Reading a designed minibinder against the CULT domain-containing protein from Labilithrix, one replacement at a time

Target sequence: MDARTPERPSSSEAESDTRASEEPWVRCADCSAEIAPVAAAISVNGAHLHEFVNPSAITFVVRCFAQAPGAVGVGERSTTWTWFPGFAWEIELCRRCAAHVGWSFHGVSVFYGLIRDRLV
Starting binder sequence: QNLKDELLRKQLKRIINAVINKRKGRRFVYDYSDKEIKEFYLKNKDEVAEMMKSQSIDPQLFFIFDELVERL

The two are predicted to dock like this:
Amino acid sequence: MDARTPERPSSSEAESDTRASEEPWVRCADCSAEIAPVAAAISVNGAHLHEFVNPSAITFVVRCFAQAPGAVGVGERSTTWTWFPGFAWEIELCRRCAAHVGWSFHGVSVFYGLIRDRLV
Amino acid sequence: QNLKDELLRKQLKRIINAVINKRKGRRFVYDYSDKEIKEFYLKNKDEVAEMMKSQSIDPQLFFIFDELVERL
Repeated sequence: MDARTPERPSSSEAESDTRASEEPWVRCADCSAEIAPVAAAISVNGAHLHEFVNPSAITFVVRCFAQAPGAVGVGERSTTWTWFPGFAWEIELCRRCAAHVGWSFHGVSVFYGLIRDRLV
Repeated sequence: QNLKDELLRKQLKRIINAVINKRKGRRFVYDYSDKEIKEFYLKNKDEVAEMMKSQSIDPQLFFIFDELVERL
């Protein structure tokens, strides 16, 4: 109920990636550690970008990735208030500096929702 | 497990430093010991939670920190 899935097309903003064509990684904004390959970007429910509000009224703009080897899942998986029905979420921290970079989502497959303004 | 606990301690240290720096009006980073982390957390849980909210850190981490501190 509290989760909102944007209806935006998944590839509508390719311009934002052109000047980073030499950079194969999306990196932690705090420490520059490699978080996810640029090539691992995906669309989920028809959009790469999603805007969600959690139960504490915090808004997150999330980019979706098939893989995020630079992130480490912590805690336990939960379906409570999941933004993606059918998927249990788990908090993901940057493996180098422990910044909260997003969540992994575990269901029929596994994907990562990474917080846009915590990536560079 | 050891990597996860290391990262959780590191994240909690970042939050505690932010709380103390806000109180003192300074930008100083200390590498607090596990004992110091535990003592500060247990005495100042409301302030830690408020700092997490101000930094848009998922409040679910608060429950994970409770479990971590039990193990310190």
Every structure, contact and ranking described here was computed; nothing was measured in the laboratory.

The first step changed three binder residues in the starting sequence, which served as the parent sequence: Gln11Glu + Ser56Pro + Gln60Ser. The triple variant ranked far lower in silico, and the parent sequence was kept. In the parent, Gln11 on the first helix packed against target Ala98, the backbone of loop residue Ser56 hydrogen-bonded to target Arg118, and Gln60 on the third helix lay against target Trp89 and Ile91. The variant gave no pose reliable enough to read, so its contacts are unknown. One possible reason is that serine, smaller than glutamine, covers less of Trp89, but the three effects cannot be separated.

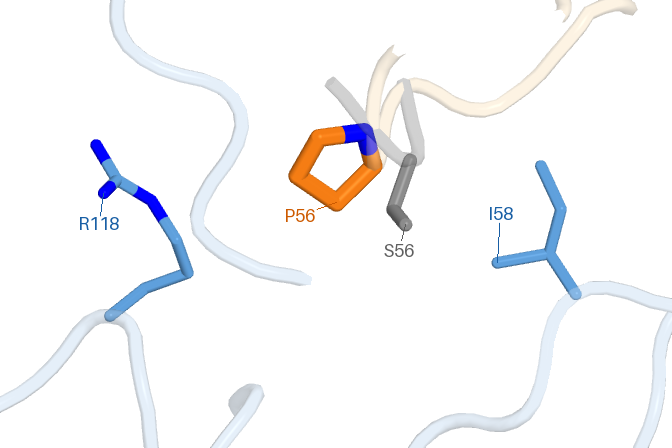
Ser56Pro in close-up, with the old side chain in gray, the new one in orange, and target residues Ile58 and Arg118 in blue. Throughout, dashed lines are the polar contacts of just the one model drawn; the text follows the consensus of the predictions, so the two can differ.

Next came Arg14Lys + Ile57Thr + Asp58Glu, again on the starting sequence. It was computed to be strongly unfavorable and was dropped. Binder Arg14, on the first helix, had formed a salt bridge with target Asp30 and rested on Ala99. Ile57, in the loop before the third helix, made only light contact with target Ile58, His100 and Arg118. Its neighbor Asp58 packed on Ile91 and Trp103 and hydrogen-bonded to Trp103. Lysine and glutamate preserve the charges at 14 and 58, so charge alone does not explain the fall, and the variant's pose was too uncertain to show what did.

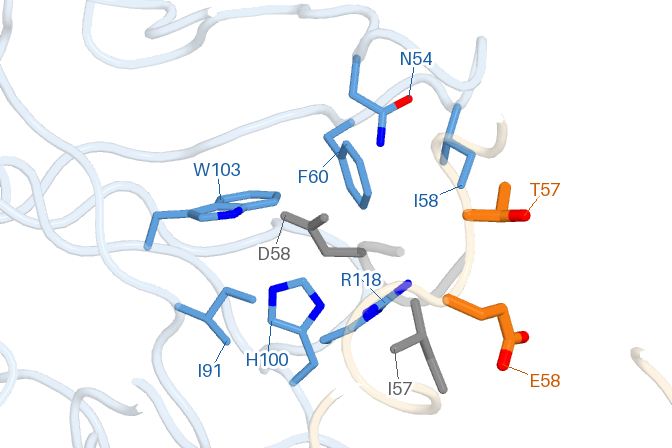
Asp58Glu and Ile57Thr, laid onto the parent's pose, near target Asn54, Ile58, Phe60, Ile91, His100, Trp103 and Arg118.

The third step was a single replacement, Gln55Lys, at the end of the second helix. The prediction put it level with the parent sequence, which stayed in place. Residue 55 reaches target Arg118 through its own backbone, and that hydrogen bond was present with either side chain. The likely reason for the tie is that the part that changed was not the part touching the target.

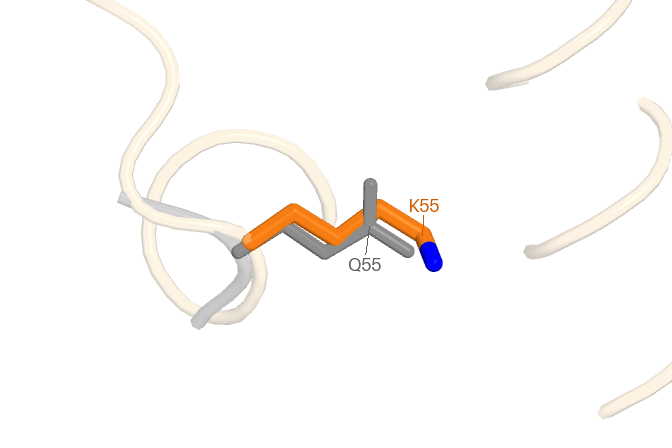
Gln55Lys in close-up, with no target residue close enough to be drawn.

Ser56Lys followed, one position along in the loop. It outperformed the parent sequence in silico and was carried forward. The backbone hydrogen bond from residue 56 to target Arg118 remained, while the longer lysine side chain also packed on target Ile58, which serine had not done. Elsewhere, binder Lys4 lost its packing on target Val74. The added reach over Ile58 probably outweighed that loss.

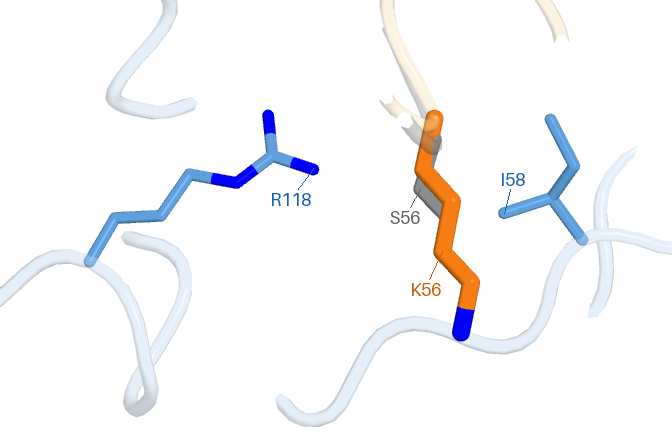
Ser56Lys in close-up, with target residues Ile58 and Arg118.

Gln11Ser + Gln60Ala was then built on the sequence carrying Lys56. The pair came out ahead in the prediction and became the new parent sequence. Ser11 kept only slight contact with target Leu93 and Ala98, where Gln11 had packed on Ala98. Ala60 still packed on target Trp89, as Gln60 had. Nearby, the Lys4 side chain gained a hydrogen bond to the backbone of target Gly73, and binder Leu7 gained packing on Leu93. Smaller side chains may have let the first helix settle better, though neither replacement was tested alone.

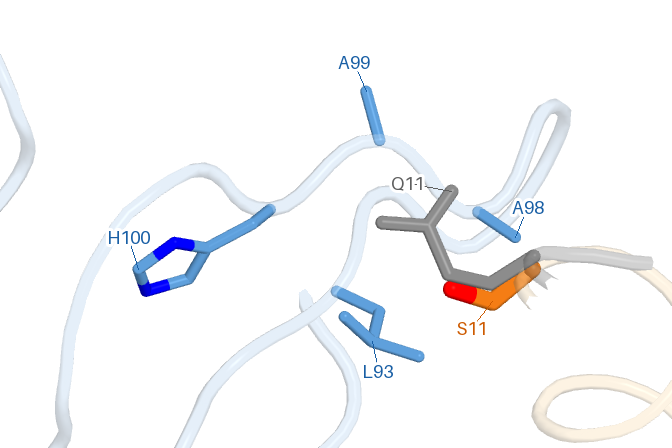
Gln11Ser in close-up, with target residues Leu93, Ala98, Ala99 and His100.

With those changes in place, the next step was Leu8Phe + Pro59Lys. It ranked far lower, and neither replacement was kept. On the first helix, Phe8 packed on target Val74 just as Leu8 had. At the start of the third helix, Pro59 had lightly touched target Asn54, Ser56 and Ile58, and Lys59 touched only Ser56. Leu7 lost its packing on Leu93, while Ala60 gained packing on Ile91. These shifts are too small to explain so large a drop.

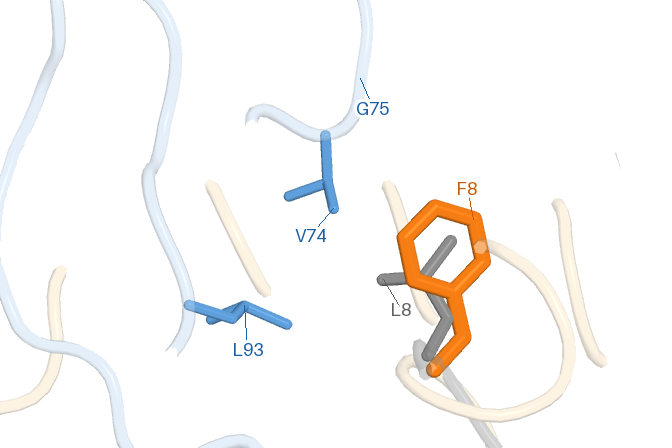
Leu8Phe in close-up, with target residues Val74, Gly75 and Leu93.

Tyr32Leu + Ala49Leu + Asp66Glu changed three binder residues that had no steady contact with the target: one in a loop, one on the second helix and one on the third. The triple variant was computed to be favorable and became the parent sequence. The three positions still made no steady contact afterward. Instead, the backbone of Asp58 gained a hydrogen bond to target His100, and Pro59 now packed on Ser56 and Ile58. The benefit may come from the binder's own fold, since two of the new side chains are greasy leucines, but the contacts cannot confirm this or divide the credit.

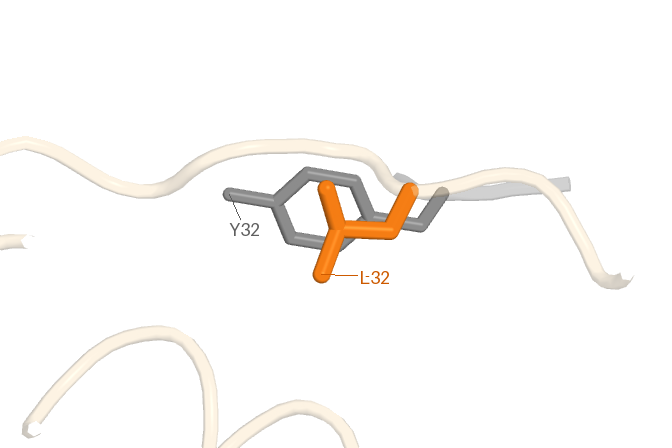
Tyr32Leu in close-up, with no target residue close enough to be drawn.

Pro59Glu was tried next, alone. It neither outperformed nor underperformed the parent sequence in silico, so the proline stayed. Glu59 exchanged packing on target Ser56 and Ile58 for hydrogen bonds to Asn54 and Ser56. Ala60 gained packing on Ile91, but Leu61 lost its own packing there, and the Asp58 backbone bond to His100 disappeared. A polar side chain seems able to replace proline here because polar target residues lie within reach, with gains and losses roughly cancelling.

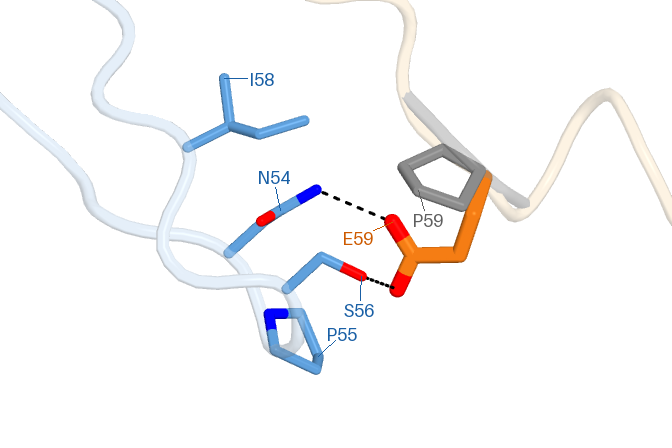
Pro59Glu in close-up, with target residues Asn54, Pro55, Ser56 and Ile58.

The following step, Gln55Arg + Lys56Arg, also finished even with the parent sequence, which was retained. The backbones of both residues kept their hydrogen bonds to target Arg118, and Arg56 still packed on Ile58. Its side chain added a salt bridge with target Asp117 and a hydrogen bond to the backbone of Thr59, yet it also sat close to Arg118, which carries the same charge. That repulsion may have offset the new attractions.

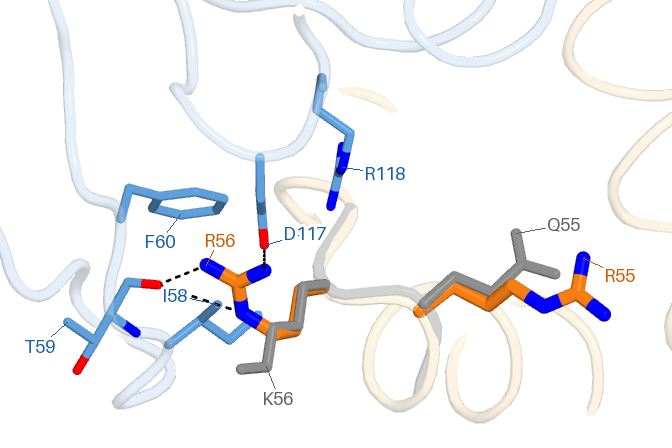
Lys56Arg and Gln55Arg in close-up, with target residues Ile58, Thr59, Phe60, Asp117 and Arg118.

Leu7Ile, on the target-facing side of the first helix, made no real difference to the ranking, and leucine was kept. Leu7 packed on target Val72, Arg95 and Ala98. Ile7 held all three and added Leu93, while Pro59 lost its packing on Ser56. The two side chains are similar in size and equally nonpolar, which fits the near-equal result.

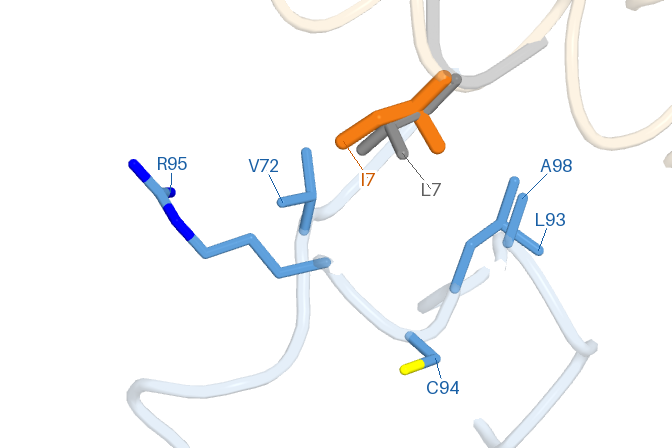
Leu7Ile in close-up, with target residues Val72, Leu93, Cys94, Arg95 and Ala98.

Leu7Ala + Leu8Ser shortened two neighboring side chains at once. The variant came out behind in the prediction and was set aside. Ala7 only grazed Val72, Val74, Leu93 and Ala98 on the target, and Ser8 only grazed Val74 and Leu93, where Leu8 had packed on Val74. The Lys4 bond to the Gly73 backbone was also lost, although Arg14 gained packing on Ala98. Loss of nonpolar bulk is the probable cause, shared in unknown proportion between the two positions.

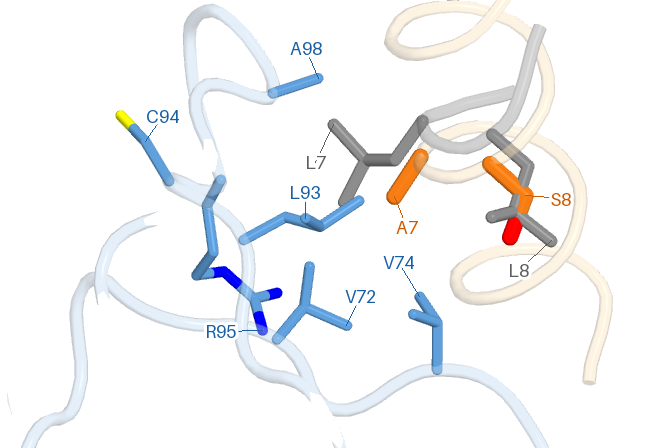
Leu7Ala and Leu8Ser in close-up, with target residues Val72, Val74, Leu93, Cys94, Arg95 and Ala98.

Lys56Ser + Ile64Pro returned position 56 to its original serine and placed a proline in the third helix. The pair underperformed in silico and was not adopted. Ser56 kept the backbone bond to target Arg118 but lost the packing on Ile58. Pro64 packed on Gly75 but no longer on Val74. Three other contacts went too: Lys4 with the Gly73 backbone, Arg14 with Cys97, and Ile57 with His100. Leu3 gained packing on Val72, while binder Glu67 came near target Glu76, which has the same charge. Reduced side-chain cover at both positions is a reasonable explanation, but the pair cannot be split.

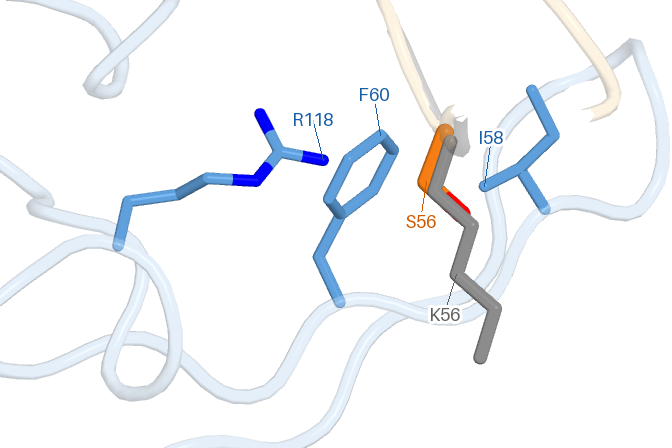
Lys56Ser in close-up, with target residues Ile58, Phe60 and Arg118.

In the next step, Leu7Asn + Ile57Ala, the variant ranked far lower and the parent sequence stood. Asn7 kept packing on Val72 but lost Arg95 and Ala98. Ala57 lightly touched Ile58, His100 and Arg118, where Ile57 had packed on His100. Lys10 no longer packed on Cys97, nor Lys56 on Ile58. The Lys4 side chain moved its hydrogen bond from the Gly73 backbone to that of Gly75, and the Ser11 side chain gained one to the backbone of Ala98. New polar contacts apparently did not make up for the lost nonpolar ones.

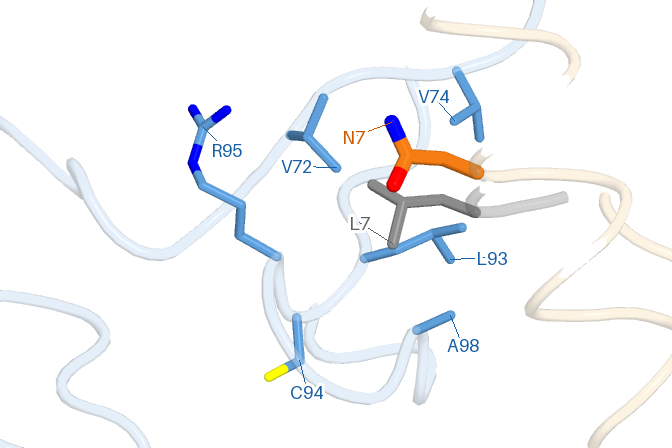
Leu7Asn in close-up, with target residues Val72, Val74, Leu93, Cys94, Arg95 and Ala98.

Lys10Arg + Ala60Asn was computed to be neither favorable nor unfavorable, and the parent sequence was kept. Arg10 matched Lys10 on the first helix, with a side-chain hydrogen bond to the backbone of target Arg96 and packing on Cys97 and Ala98. Asn60 packed on Trp89 as Ala60 had. Only the Pro59 packing on Ser56 was lost. With the positive charge retained at position 10 and the main contacts intact, a tie is unsurprising.

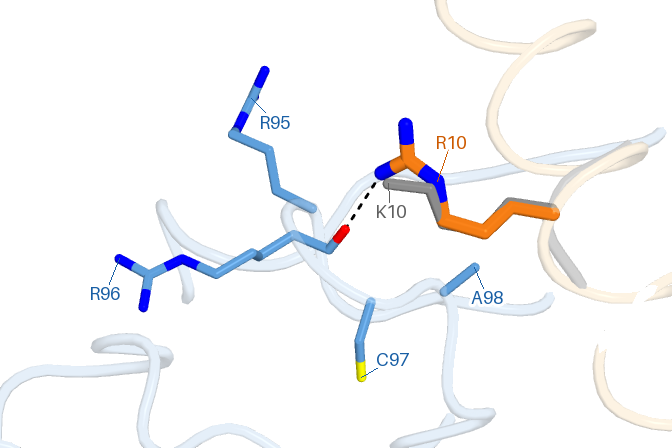
Lys10Arg in close-up, with target residues Arg95, Arg96, Cys97 and Ala98.

Leu3Ile, near the start of the first helix, likewise left the ranking essentially unchanged and was not carried forward. Leu3 had brushed target Val72 and Arg95, and Ile3 made no steady contact. So little was touching at the outset that its loss probably mattered little.

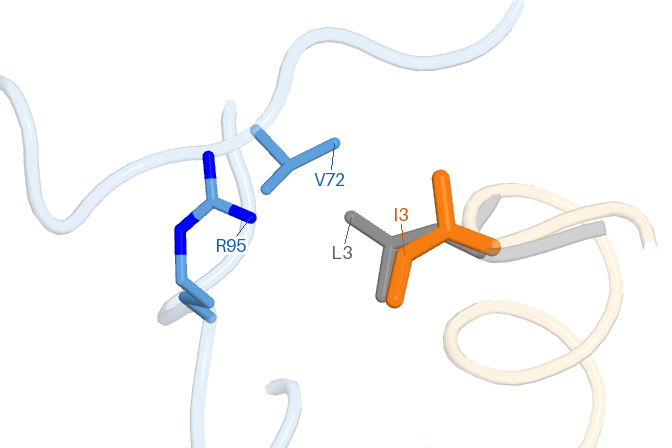
Leu3Ile in close-up, with target residues Val72 and Arg95.

Arg14Val + Ile57Pro + Leu61Val came next and fell far behind in the prediction, so the parent sequence remained. Arg14 had bridged to target Asp30, hydrogen-bonded to the backbone of Cys97, and packed on Cys97 and Ala99; Val14 touched nothing steadily. Pro57 only skimmed Ile58, Phe60 and His100. Val61 kept packing on Ile91 and added His100. Lys10 lost its packing on Cys97 and Ala98, and the Gln55 backbone lost its bond to Arg118, against new packing by Lys4 on Val72 and Ala60 on Ile91. Uncharged valine cannot pair with Asp30, a likely contributor, though not an isolated one.

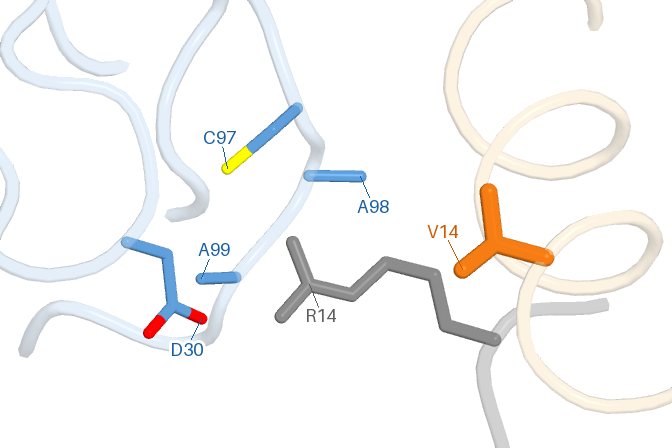
Arg14Val in close-up, with target residues Asp30, Cys97, Ala98 and Ala99.

Asp58Lys was a single replacement at the loop position facing target Trp103. It was computed to be highly unfavorable and was rejected. Asp58 had hydrogen-bonded to Trp103, packed on it, and bonded to His100 through its backbone. No trustworthy pose emerged for Lys58, so the fate of those contacts is unknown. Reversing the charge and lengthening the side chain is the simplest explanation, and here no other replacement shares the blame.

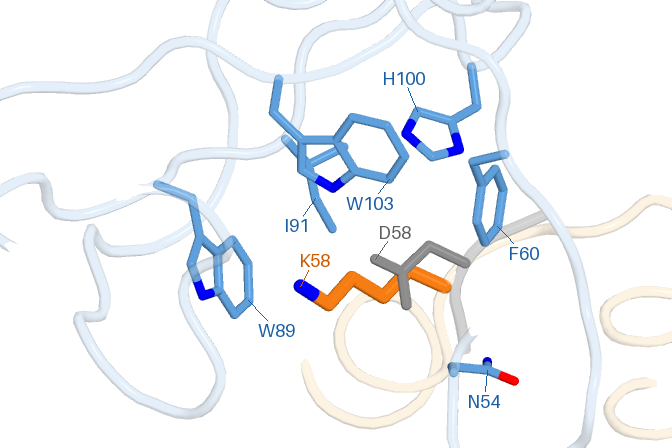
Asp58Lys in close-up, with target residues Asn54, Phe60, Trp89, Ile91, His100 and Trp103.

The best design overall was therefore the parent sequence set by Tyr32Leu + Ala49Leu + Asp66Glu, which also carries Ser56Lys and Gln11Ser + Gln60Ala. It is predicted to rank far above the starting sequence.

Final binder sequence: QNLKDELLRKSLKRIINAVINKRKGRRFVYDLSDKEIKEFYLKNKDEVLEMMKSQKIDPALFFIFEELVERL

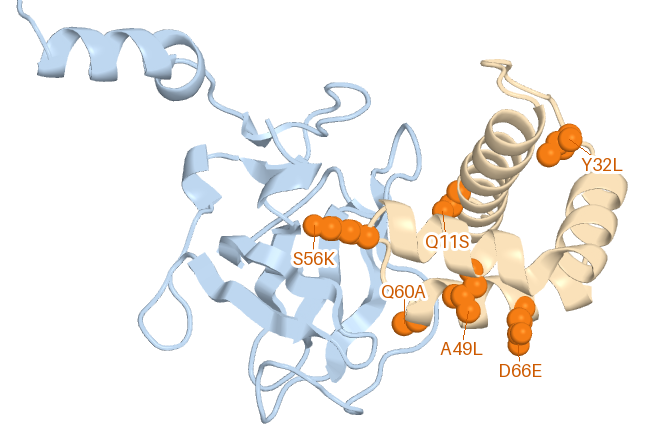
The whole final complex, with the target in pale blue, the binder in pale orange, and the side chains that differ from the start as orange spheres.

For this target, the predictions favor a nonpolar first-helix face against Val72, Val74, Arg95 and Ala98. Leucine or isoleucine serves at binder position 7, and leucine is the safe choice at 8; smaller or polar substitutes there appeared only in losing combinations. Position 10 wants a positive side chain, lysine or arginine, and position 14 is best left as arginine opposite Asp30. At the loop, 55 tolerates glutamine, lysine or arginine because its backbone does the work, while 56 gains from a long side chain over Ile58. Keep isoleucine at 57, where every alternative came in a losing group, and aspartate at 58, where lysine failed by itself. Proline or glutamate suits 59. A small alanine is enough at 60 against Trp89, and asparagine also held up. Leucine at 61 and isoleucine at 64 cover Ile91, Val74 and Gly75, though their alternatives were never tested alone. Above all, avoid reversing the charge at 58, and be wary of trimming nonpolar bulk at 7, 8 and 57.